Reading the interface of a CinA domain minibinder through its mutants

The target is a competence/damage-inducible protein CinA domain protein from Pseudomonadota, possibly just one domain of it: MLDAEIEDTAARLITLLLKKGRKVSTAESCTGGLLAGAITSISGSSAVFDQGFVTYSNAAKHELLAVPQRLLDTFGAVSSEVAEAMARGLRARTQADYSISVTGIAGPGGGTGAKPVGLVYFGIATAASVVTFEQRFKTLDRAGIRRASVLFALAAVTRSVEADRCGQALDGDARP

The starting design is a 66-residue minibinder: SKEETLKTLEQIFSTLVEISEALKKMRDEAKEPEDKDEELIALLERMIYIYEMMIWGVVALIEAVE

Predicted structure:
Amino acid sequence: MLDAEIEDTAARLITLLLKKGRKVSTAESCTGGLLAGAITSISGSSAVFDQGFVTYSNAAKHELLAVPQRLLDTFGAVSSEVAEAMARGLRARTQADYSISVTGIAGPGGGTGAKPVGLVYFGIATAASVVTFEQRFKTLDRAGIRRASVLFALAAVTRSVEADRCGQALDGDARP
Amino acid sequence: SKEETLKTLEQIFSTLVEISEALKKMRDEAKEPEDKDEELIALLERMIYIYEMMIWGVVALIEAVE
Repeated sequence: MLDAEIEDTAARLITLLLKKGRKVSTAESCTGGLLAGAITSISGSSAVFDQGFVTYSNAAKHELLAVPQRLLDTFGAVSSEVAEAMARGLRARTQADYSISVTGIAGPGGGTGAKPVGLVYFGIATAASVVTFEQRFKTLDRAGIRRASVLFALAAVTRSVEADRCGQALDGDARP
Repeated sequence: SKEETLKTLEQIFSTLVEISEALKKMRDEAKEPEDKDEELIALLERMIYIYEMMIWGVVALIEAVE
């Protein structure tokens, strides 16, 4: 699973987090711990990564990350609303500066017309906001979808950290 | 009453869900053309974000009342 592209992308994220004095945490469903694995494969990652969760079931999302049952019932686990709630719950629990959630359909089964195999949502929670992303990884098998999800998550949080400027929002007392 | 409050919050939740889903459909349709209108897409994404925040807030209120 881990390859040079993933390792290079993770190493860049770790270097950037160290430079800015920031921490990251993860909440994973369809990636099954591979995102945390990519992060921890980098020497020195313990300085910026304290914990990650694998919340593979809806019950685990609710119990570990405080994802409201109503959101799970209304939108399903593979939704922007649940990805957001996972990221919010993750940040509340871990106090990381960047809390990343991943939920999706890696296949080969589990897809529908509305939510096909390869549909993956991501959330990134910070002190300022929670943003979500939707990806539709077409023509990939289960391993390919999981790999693409890890790469996307690493890249998305890296871009978020790059945009983070000390003093950018000058009123650092604002709280979520 | 508590029962009437929950009923009202449930109605608000359902309405927010309907609006949010309509906005997502509009955003998805706006992305289909090759020369897509990036300004419209950005506005729709901001609106979706606002409605998602309100949905989160209403769910928190329902849980607090329950």

The site is a mostly helical patch of the target. Pro68, Leu71, Phe75 and Ala85 offer nonpolar surface, Glu81 and Glu84 supply negative charge, and Arg70 and Arg88 positive charge. The binder meets it with two helices. Below, residues numbered up to 66 are the binder's, and higher numbers are the target's.

All structures and binding outcomes here are predictions, untested by experiment. Each mutant is built from and compared with the baseline, the best design so far.

The first mutant combines F13D, E21I and E52D. On helix 1, Phe13 rests against the target's Arg70 and Thr74, and Glu21 sits near Glu81. On helix 2, Glu52 hydrogen-bonds to Ser80, close to Glu81 and Glu84. Modelled in complex with the target, this variant is seemingly a far weaker binder. It has no reliable pose. Losing the aromatic ring may matter, but the mutations cannot be judged separately.

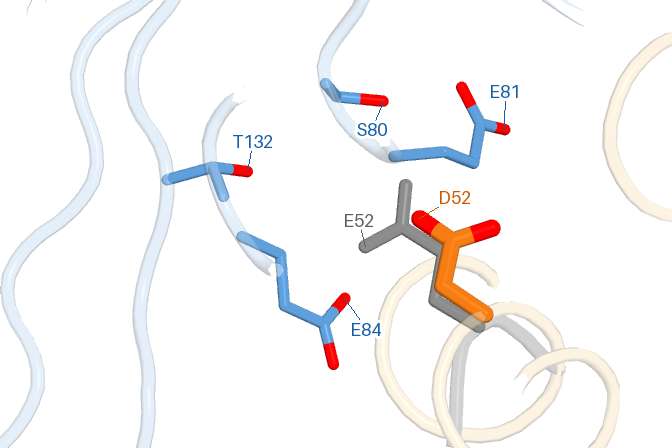
E52D overlaid on the baseline pose, with the old side chain gray, the new one orange, and target residues Ser80, Glu81, Glu84 and Thr132 blue. In every panel, a dashed line is a polar contact in that particular model; only those that persist from model to model count as bonds in the text.

S20W replaces a helix 1 serine that only grazes the target's Glu81. Per the model, it probably impairs recognition severely. The binder cannot be placed with confidence, perhaps because there is too little room here for tryptophan.

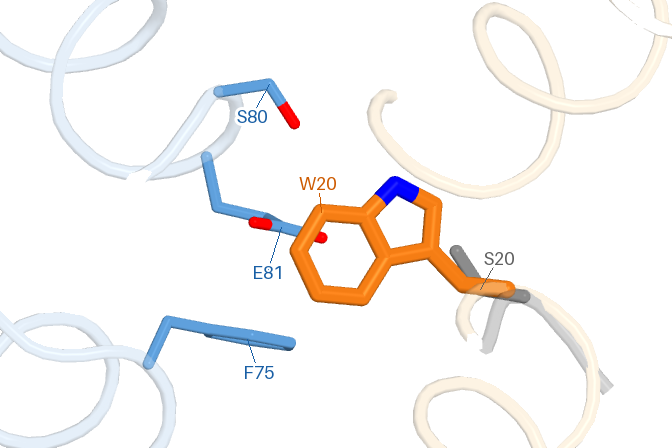
S20W overlaid on the baseline pose, with target Phe75, Ser80 and Glu81.

Next come K24H, M53R and I62E. Lys24 on helix 1 forms a salt bridge with the target's Glu81, while Met53 and Ile62 on helix 2 lie against Arg88 and Arg70, respectively. Predicted binding deteriorates versus the baseline. The new contacts are uncertain, though giving up a salt bridge and nonpolar packing together is a plausible cost.

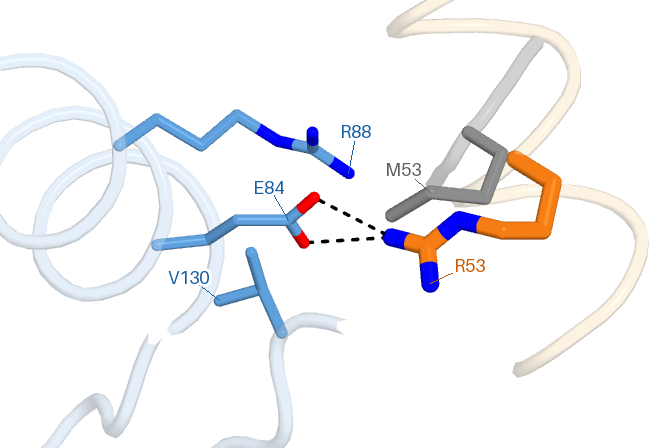
M53R with target Glu84, Arg88 and Val130.

E52K reverses the charge of the residue that bonds to the target's Ser80 beside Glu81 and Glu84. Under this mutation, predicted binding is better, and the mutant becomes the baseline. Lys52 lies along Glu81, forms a salt bridge with Glu84 and hydrogen-bonds to Thr132. Elsewhere, the binder's Trp56 gains a hydrogen bond to Glu84, and Val59 loses touch with Leu71. The likely benefit is that repulsion from the acidic patch turns into attraction.

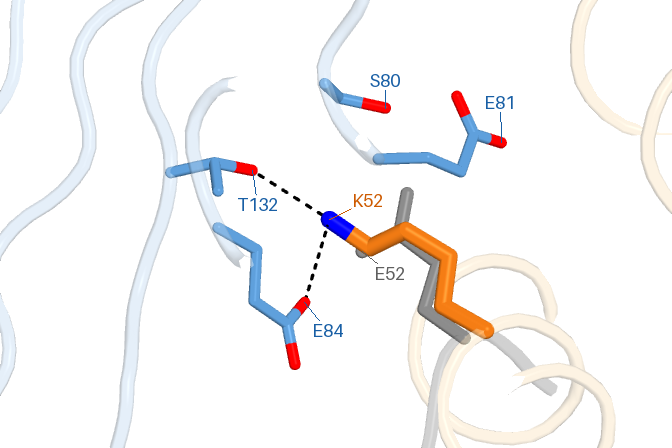
E52K with target Ser80, Glu81, Glu84 and Thr132.

W56F shrinks a helix 2 aromatic that touches the target's Pro68, Leu71, Ala85 and Arg88 and bonds to Glu84. The modelled variant appears to be a far stronger binder, and it is carried forward. Phe56 gives up Pro68 and the hydrogen bond, keeps the other contacts, and settles against Glu81 and Glu84. Even charged side chains have carbon stems to pack against, and the smaller ring probably fits among them better.

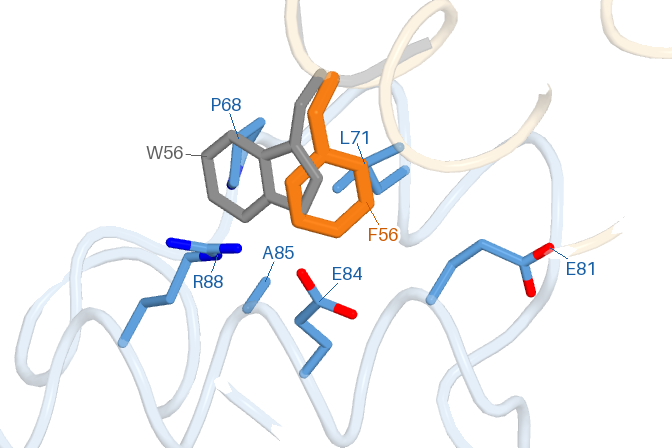
W56F with target Pro68, Leu71, Glu81, Glu84, Ala85 and Arg88.

V17E, K52H and F56R arrive together. Val17 on helix 1 touches the target's Thr74 and Phe75, Lys52 pairs with Glu84, and Phe56 fills the pocket around Leu71 and Ala85. According to the model, recognition probably suffers greatly. No dependable pose emerges. Putting charges at two nonpolar contacts is a likely problem, and the Lys52 salt bridge may be missed too.

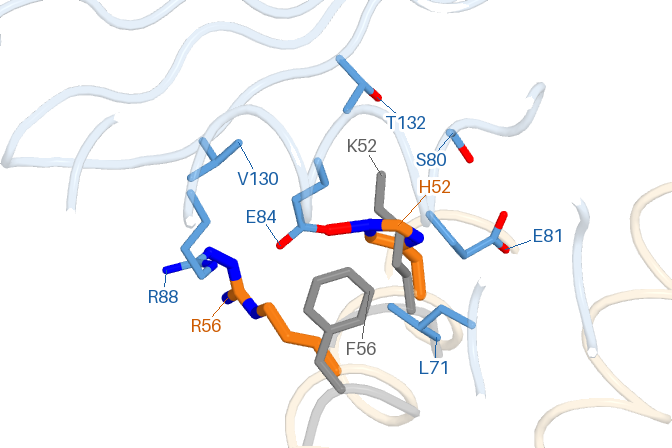
F56R and K52H with target residues including Leu71, Glu81, Glu84 and Arg88.

P33S alters a binder loop residue with no lasting target contact. Predicted binding holds about steady, and the baseline keeps its proline. Serine makes no stable contact either, which probably explains the indifference.

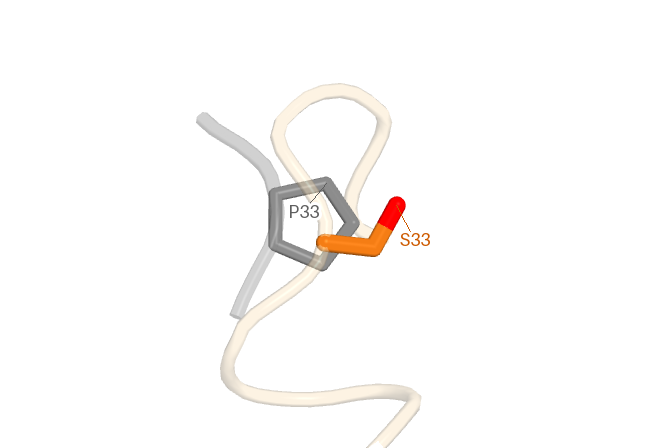
P33S, with no target residue near enough to draw.

F56P replaces the ring lying among the target's Leu71, Glu81, Glu84, Ala85 and Arg88. With proline, computed binding is far worse, and the pose is uncertain. Proline cannot cover the same surface, and since it lacks a backbone amide hydrogen, it may also distort helix 2.

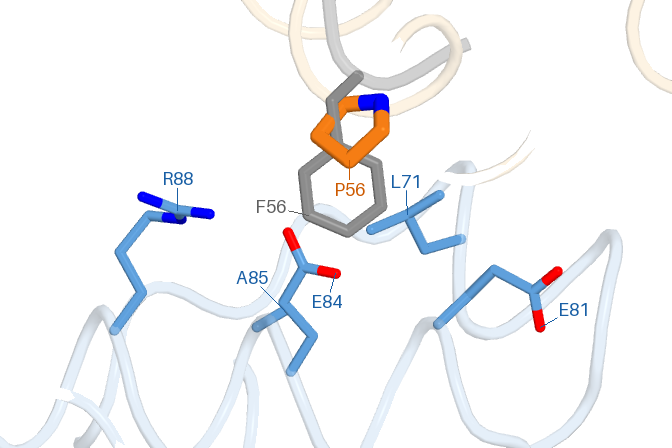
F56P with target Leu71, Glu81, Glu84, Ala85 and Arg88.

Another mutant carries K24Y, M53R and F56D. Lys24 pairs with the target's Glu81, Met53 now only brushes Glu84 and Arg88, and Phe56 occupies its pocket. In the modelled complex, this looks like a much weaker binder, with no trustworthy placement. An aspartate near Glu81 and Glu84 could swap packing for repulsion, although its effect is not isolated.

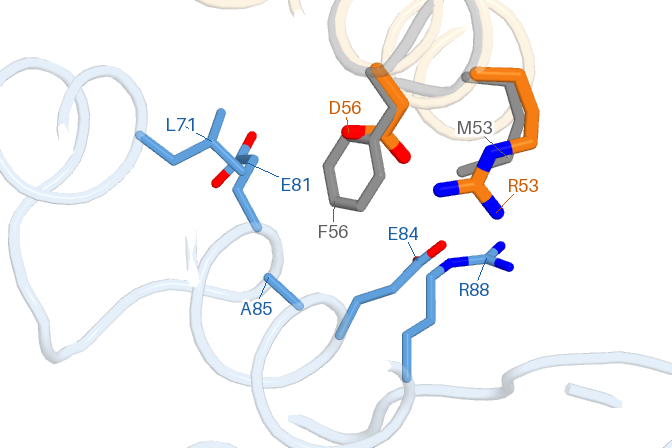
F56D and M53R overlaid on the baseline pose, with target Leu71, Glu81, Glu84, Ala85 and Arg88.

K52H, on its own, changes the lysine that reaches the target's Glu81, Glu84 and Thr132. Per the model, it probably impairs recognition. His52 touches Ser80, Glu81 and Glu84 and hydrogen-bonds to Glu84, but the salt bridge and the Thr132 bond are gone. Histidine is mostly uncharged at neutral pH, so it likely complements this patch less well.

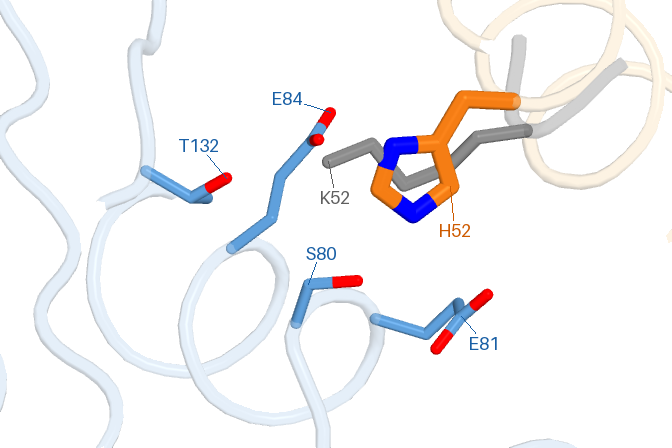
K52H with target Ser80, Glu81, Glu84 and Thr132.

K52Y puts a larger ring in place of the same salt-bridging lysine. Expected binding falls sharply against the baseline. Tyr52 hydrogen-bonds to the target's Ser80 and leans on Ser80, Glu81 and Glu84, while the binder's Phe56 loses contact with Glu81. Tyrosine lacks the positive charge, and its bulk may also disturb the neighbouring ring.

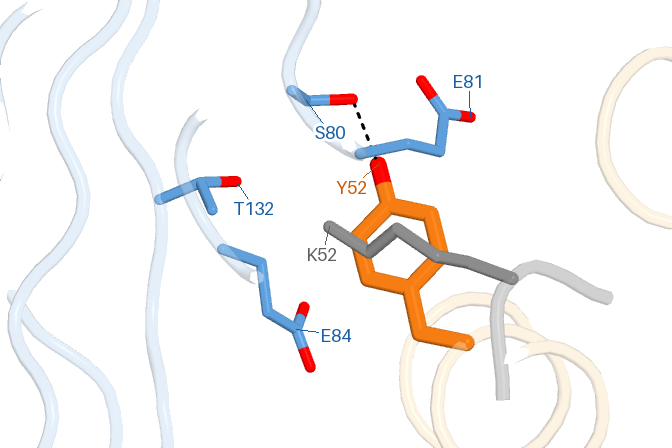
K52Y with target Ser80, Glu81, Glu84 and Thr132.

E3K, K24R and G57E come as a set. Lys24 pairs with the target's Glu81, whereas Glu3 on helix 1 and Gly57 on helix 2 have no consistent target contact. Under these mutations, predicted binding is worse. Arg24 keeps the salt bridge, Lys3 and Glu57 stay unengaged, and the binder's Glu21 is no longer close to Glu81. These contacts do not explain the decline.

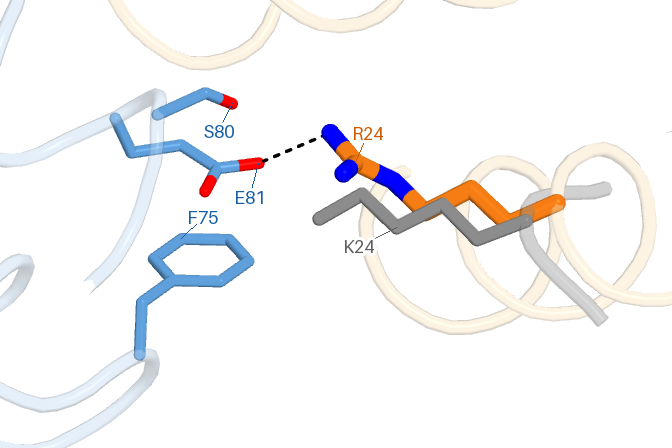
K24R with target Phe75, Ser80 and Glu81.

F13T, K52H and F56L change the ring on the target's Arg70 and Thr74, the lysine paired with Glu84, and the ring beside Leu71. Modelled with the target, the variant is seemingly a far weaker binder, and its pose is unresolved. K52H is already unfavorable alone, and removing both phenylalanines may add to the cost.

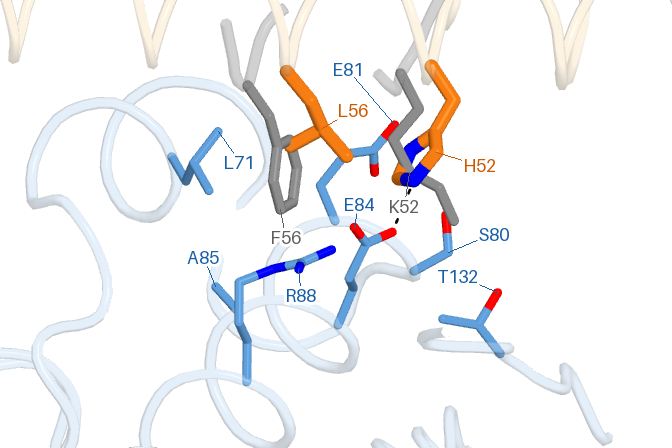
F56L and K52H with target residues including Leu71, Glu81, Glu84 and Ala85.

The next mutant has E10K, E34A and M53R. Glu10 on helix 1 forms a salt bridge with the target's Arg70, Glu34 in the loop has no regular target partner, and Met53 skims Glu84 and Arg88. The model suggests that this set probably enhances recognition, and all three mutations join the baseline.

Arg53 forms a salt bridge with Glu84, though it sits near the positive Arg88. Lys10 lies against Arg70 despite their like charges, and Ala34 stays unengaged. The binder's Val59 and Glu63 also regain contact with Leu71 and Pro68, respectively. The new salt bridge may help, but M53R also appears in mutants that fare poorly, and no single mutation can take the credit.

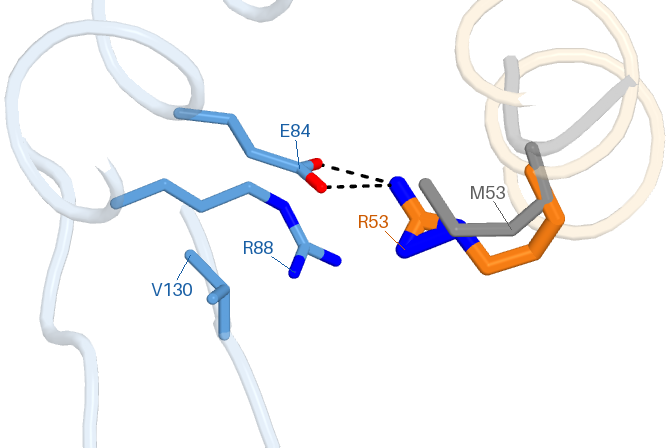
M53R with target Glu84, Arg88 and Val130.

F13D, R46Y and I55A span both helices. Phe13 covers the target's Arg70 and Thr74, Arg46 just reaches Pro176, and Ile55 rests on Phe75. Computed binding deteriorates steeply versus the baseline, with no convincing pose. Stripping nonpolar surface from positions 13 and 55 is a reasonable guess at the cause.

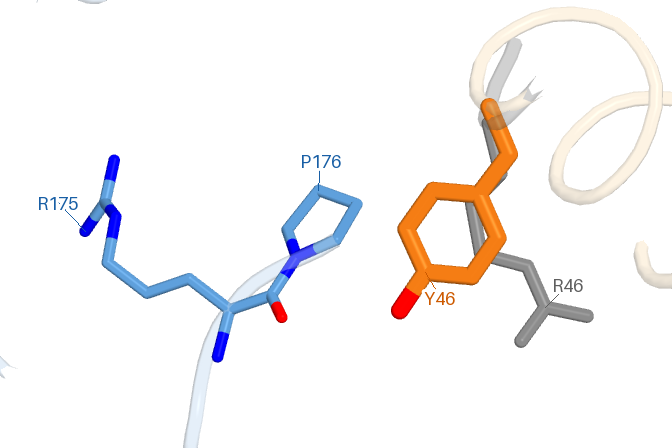
R46Y overlaid on the baseline pose, with target Arg175 and Pro176.

E63K reverses a charge near the end of helix 2, where Glu63 touches the target's Pro68. With lysine here, predicted binding is far worse, and the placement is unreliable. The Pro68 contact alone does not explain so large an effect, though added positive charge may be unwelcome at a site containing Arg70 and Arg88.

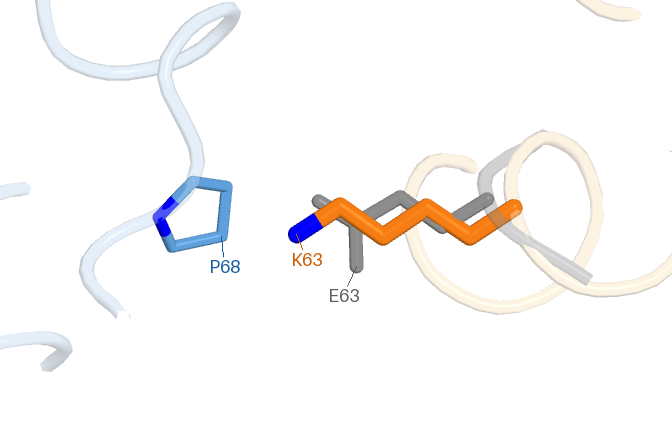
E63K overlaid on the baseline pose, with target Pro68.

F56N puts a small amide where the ring meets the target's Leu71, Glu81, Glu84, Ala85 and Arg88. The modelled variant seems a much weaker binder. Asn56 hydrogen-bonds to Glu84 but keeps none of the packing, which suggests that filling this pocket matters more than a polar bond.

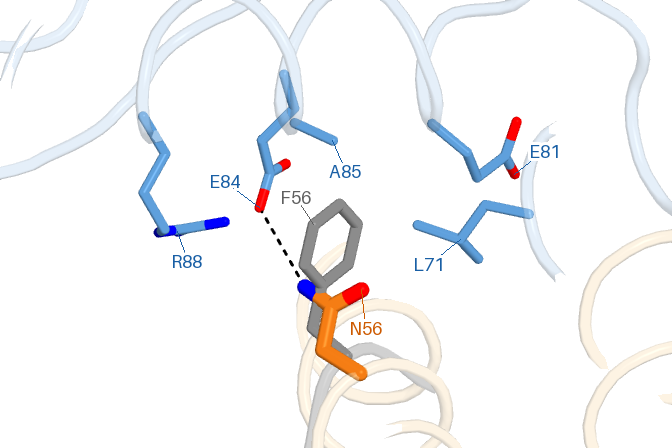
F56N with target Leu71, Glu81, Glu84, Ala85 and Arg88.

R53Q neutralizes the arginine that pairs with the target's Glu84 beside Arg88. Per the model, it probably leaves recognition about the same, and the baseline keeps Arg53. Gln53 hydrogen-bonds to both Glu84 and Arg88, while the binder's Phe56 loses Ala85 and Val59 loses Leu71. The new bonds and reduced repulsion may offset what is lost.

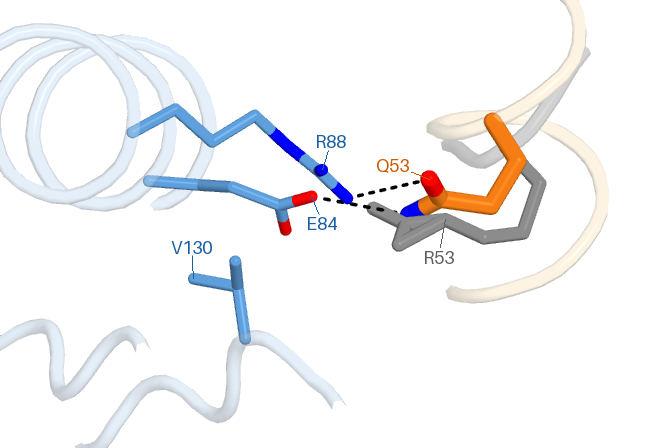
R53Q with target Glu84, Arg88 and Val130.

The best design overall carries E10K, E34A, E52K, M53R and W56F. Its interface is confidently modelled, and it is predicted to bind far better than the start.

Its sequence is: SKEETLKTLKQIFSTLVEISEALKKMRDEAKEPADKDEELIALLERMIYIYKRMIFGVVALIEAVE

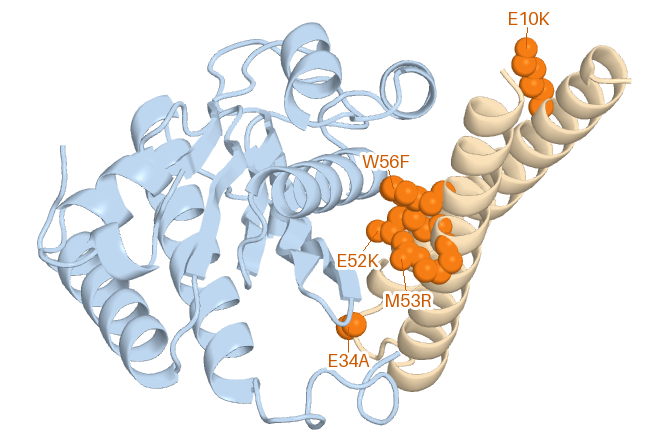
The whole final complex, with the target pale blue, the binder pale orange, and side chains that differ from the start as orange spheres.

Against this target, the predictions most clearly favor phenylalanine at binder position 56, in the pocket around Leu71 and Ala85, and lysine at 52, facing Glu81 and Glu84. Position 53 accepts arginine or glutamine, both able to reach Glu84.

Around that core, the favored design keeps the nonpolar Phe13, Val17, Ile55, Val59 and Ile62 against the target's stretch from Pro68 to Phe75, with salt bridges from Lys24 to Glu81 and from Glu66 to Arg70. Support for these is less direct, since none is mutated alone.

The predictions also favor keeping the small Ser20 and the acidic Glu63. They argue against tryptophan at 20, lysine at 63, glutamate, histidine or tyrosine at 52, and tryptophan, proline or asparagine at 56.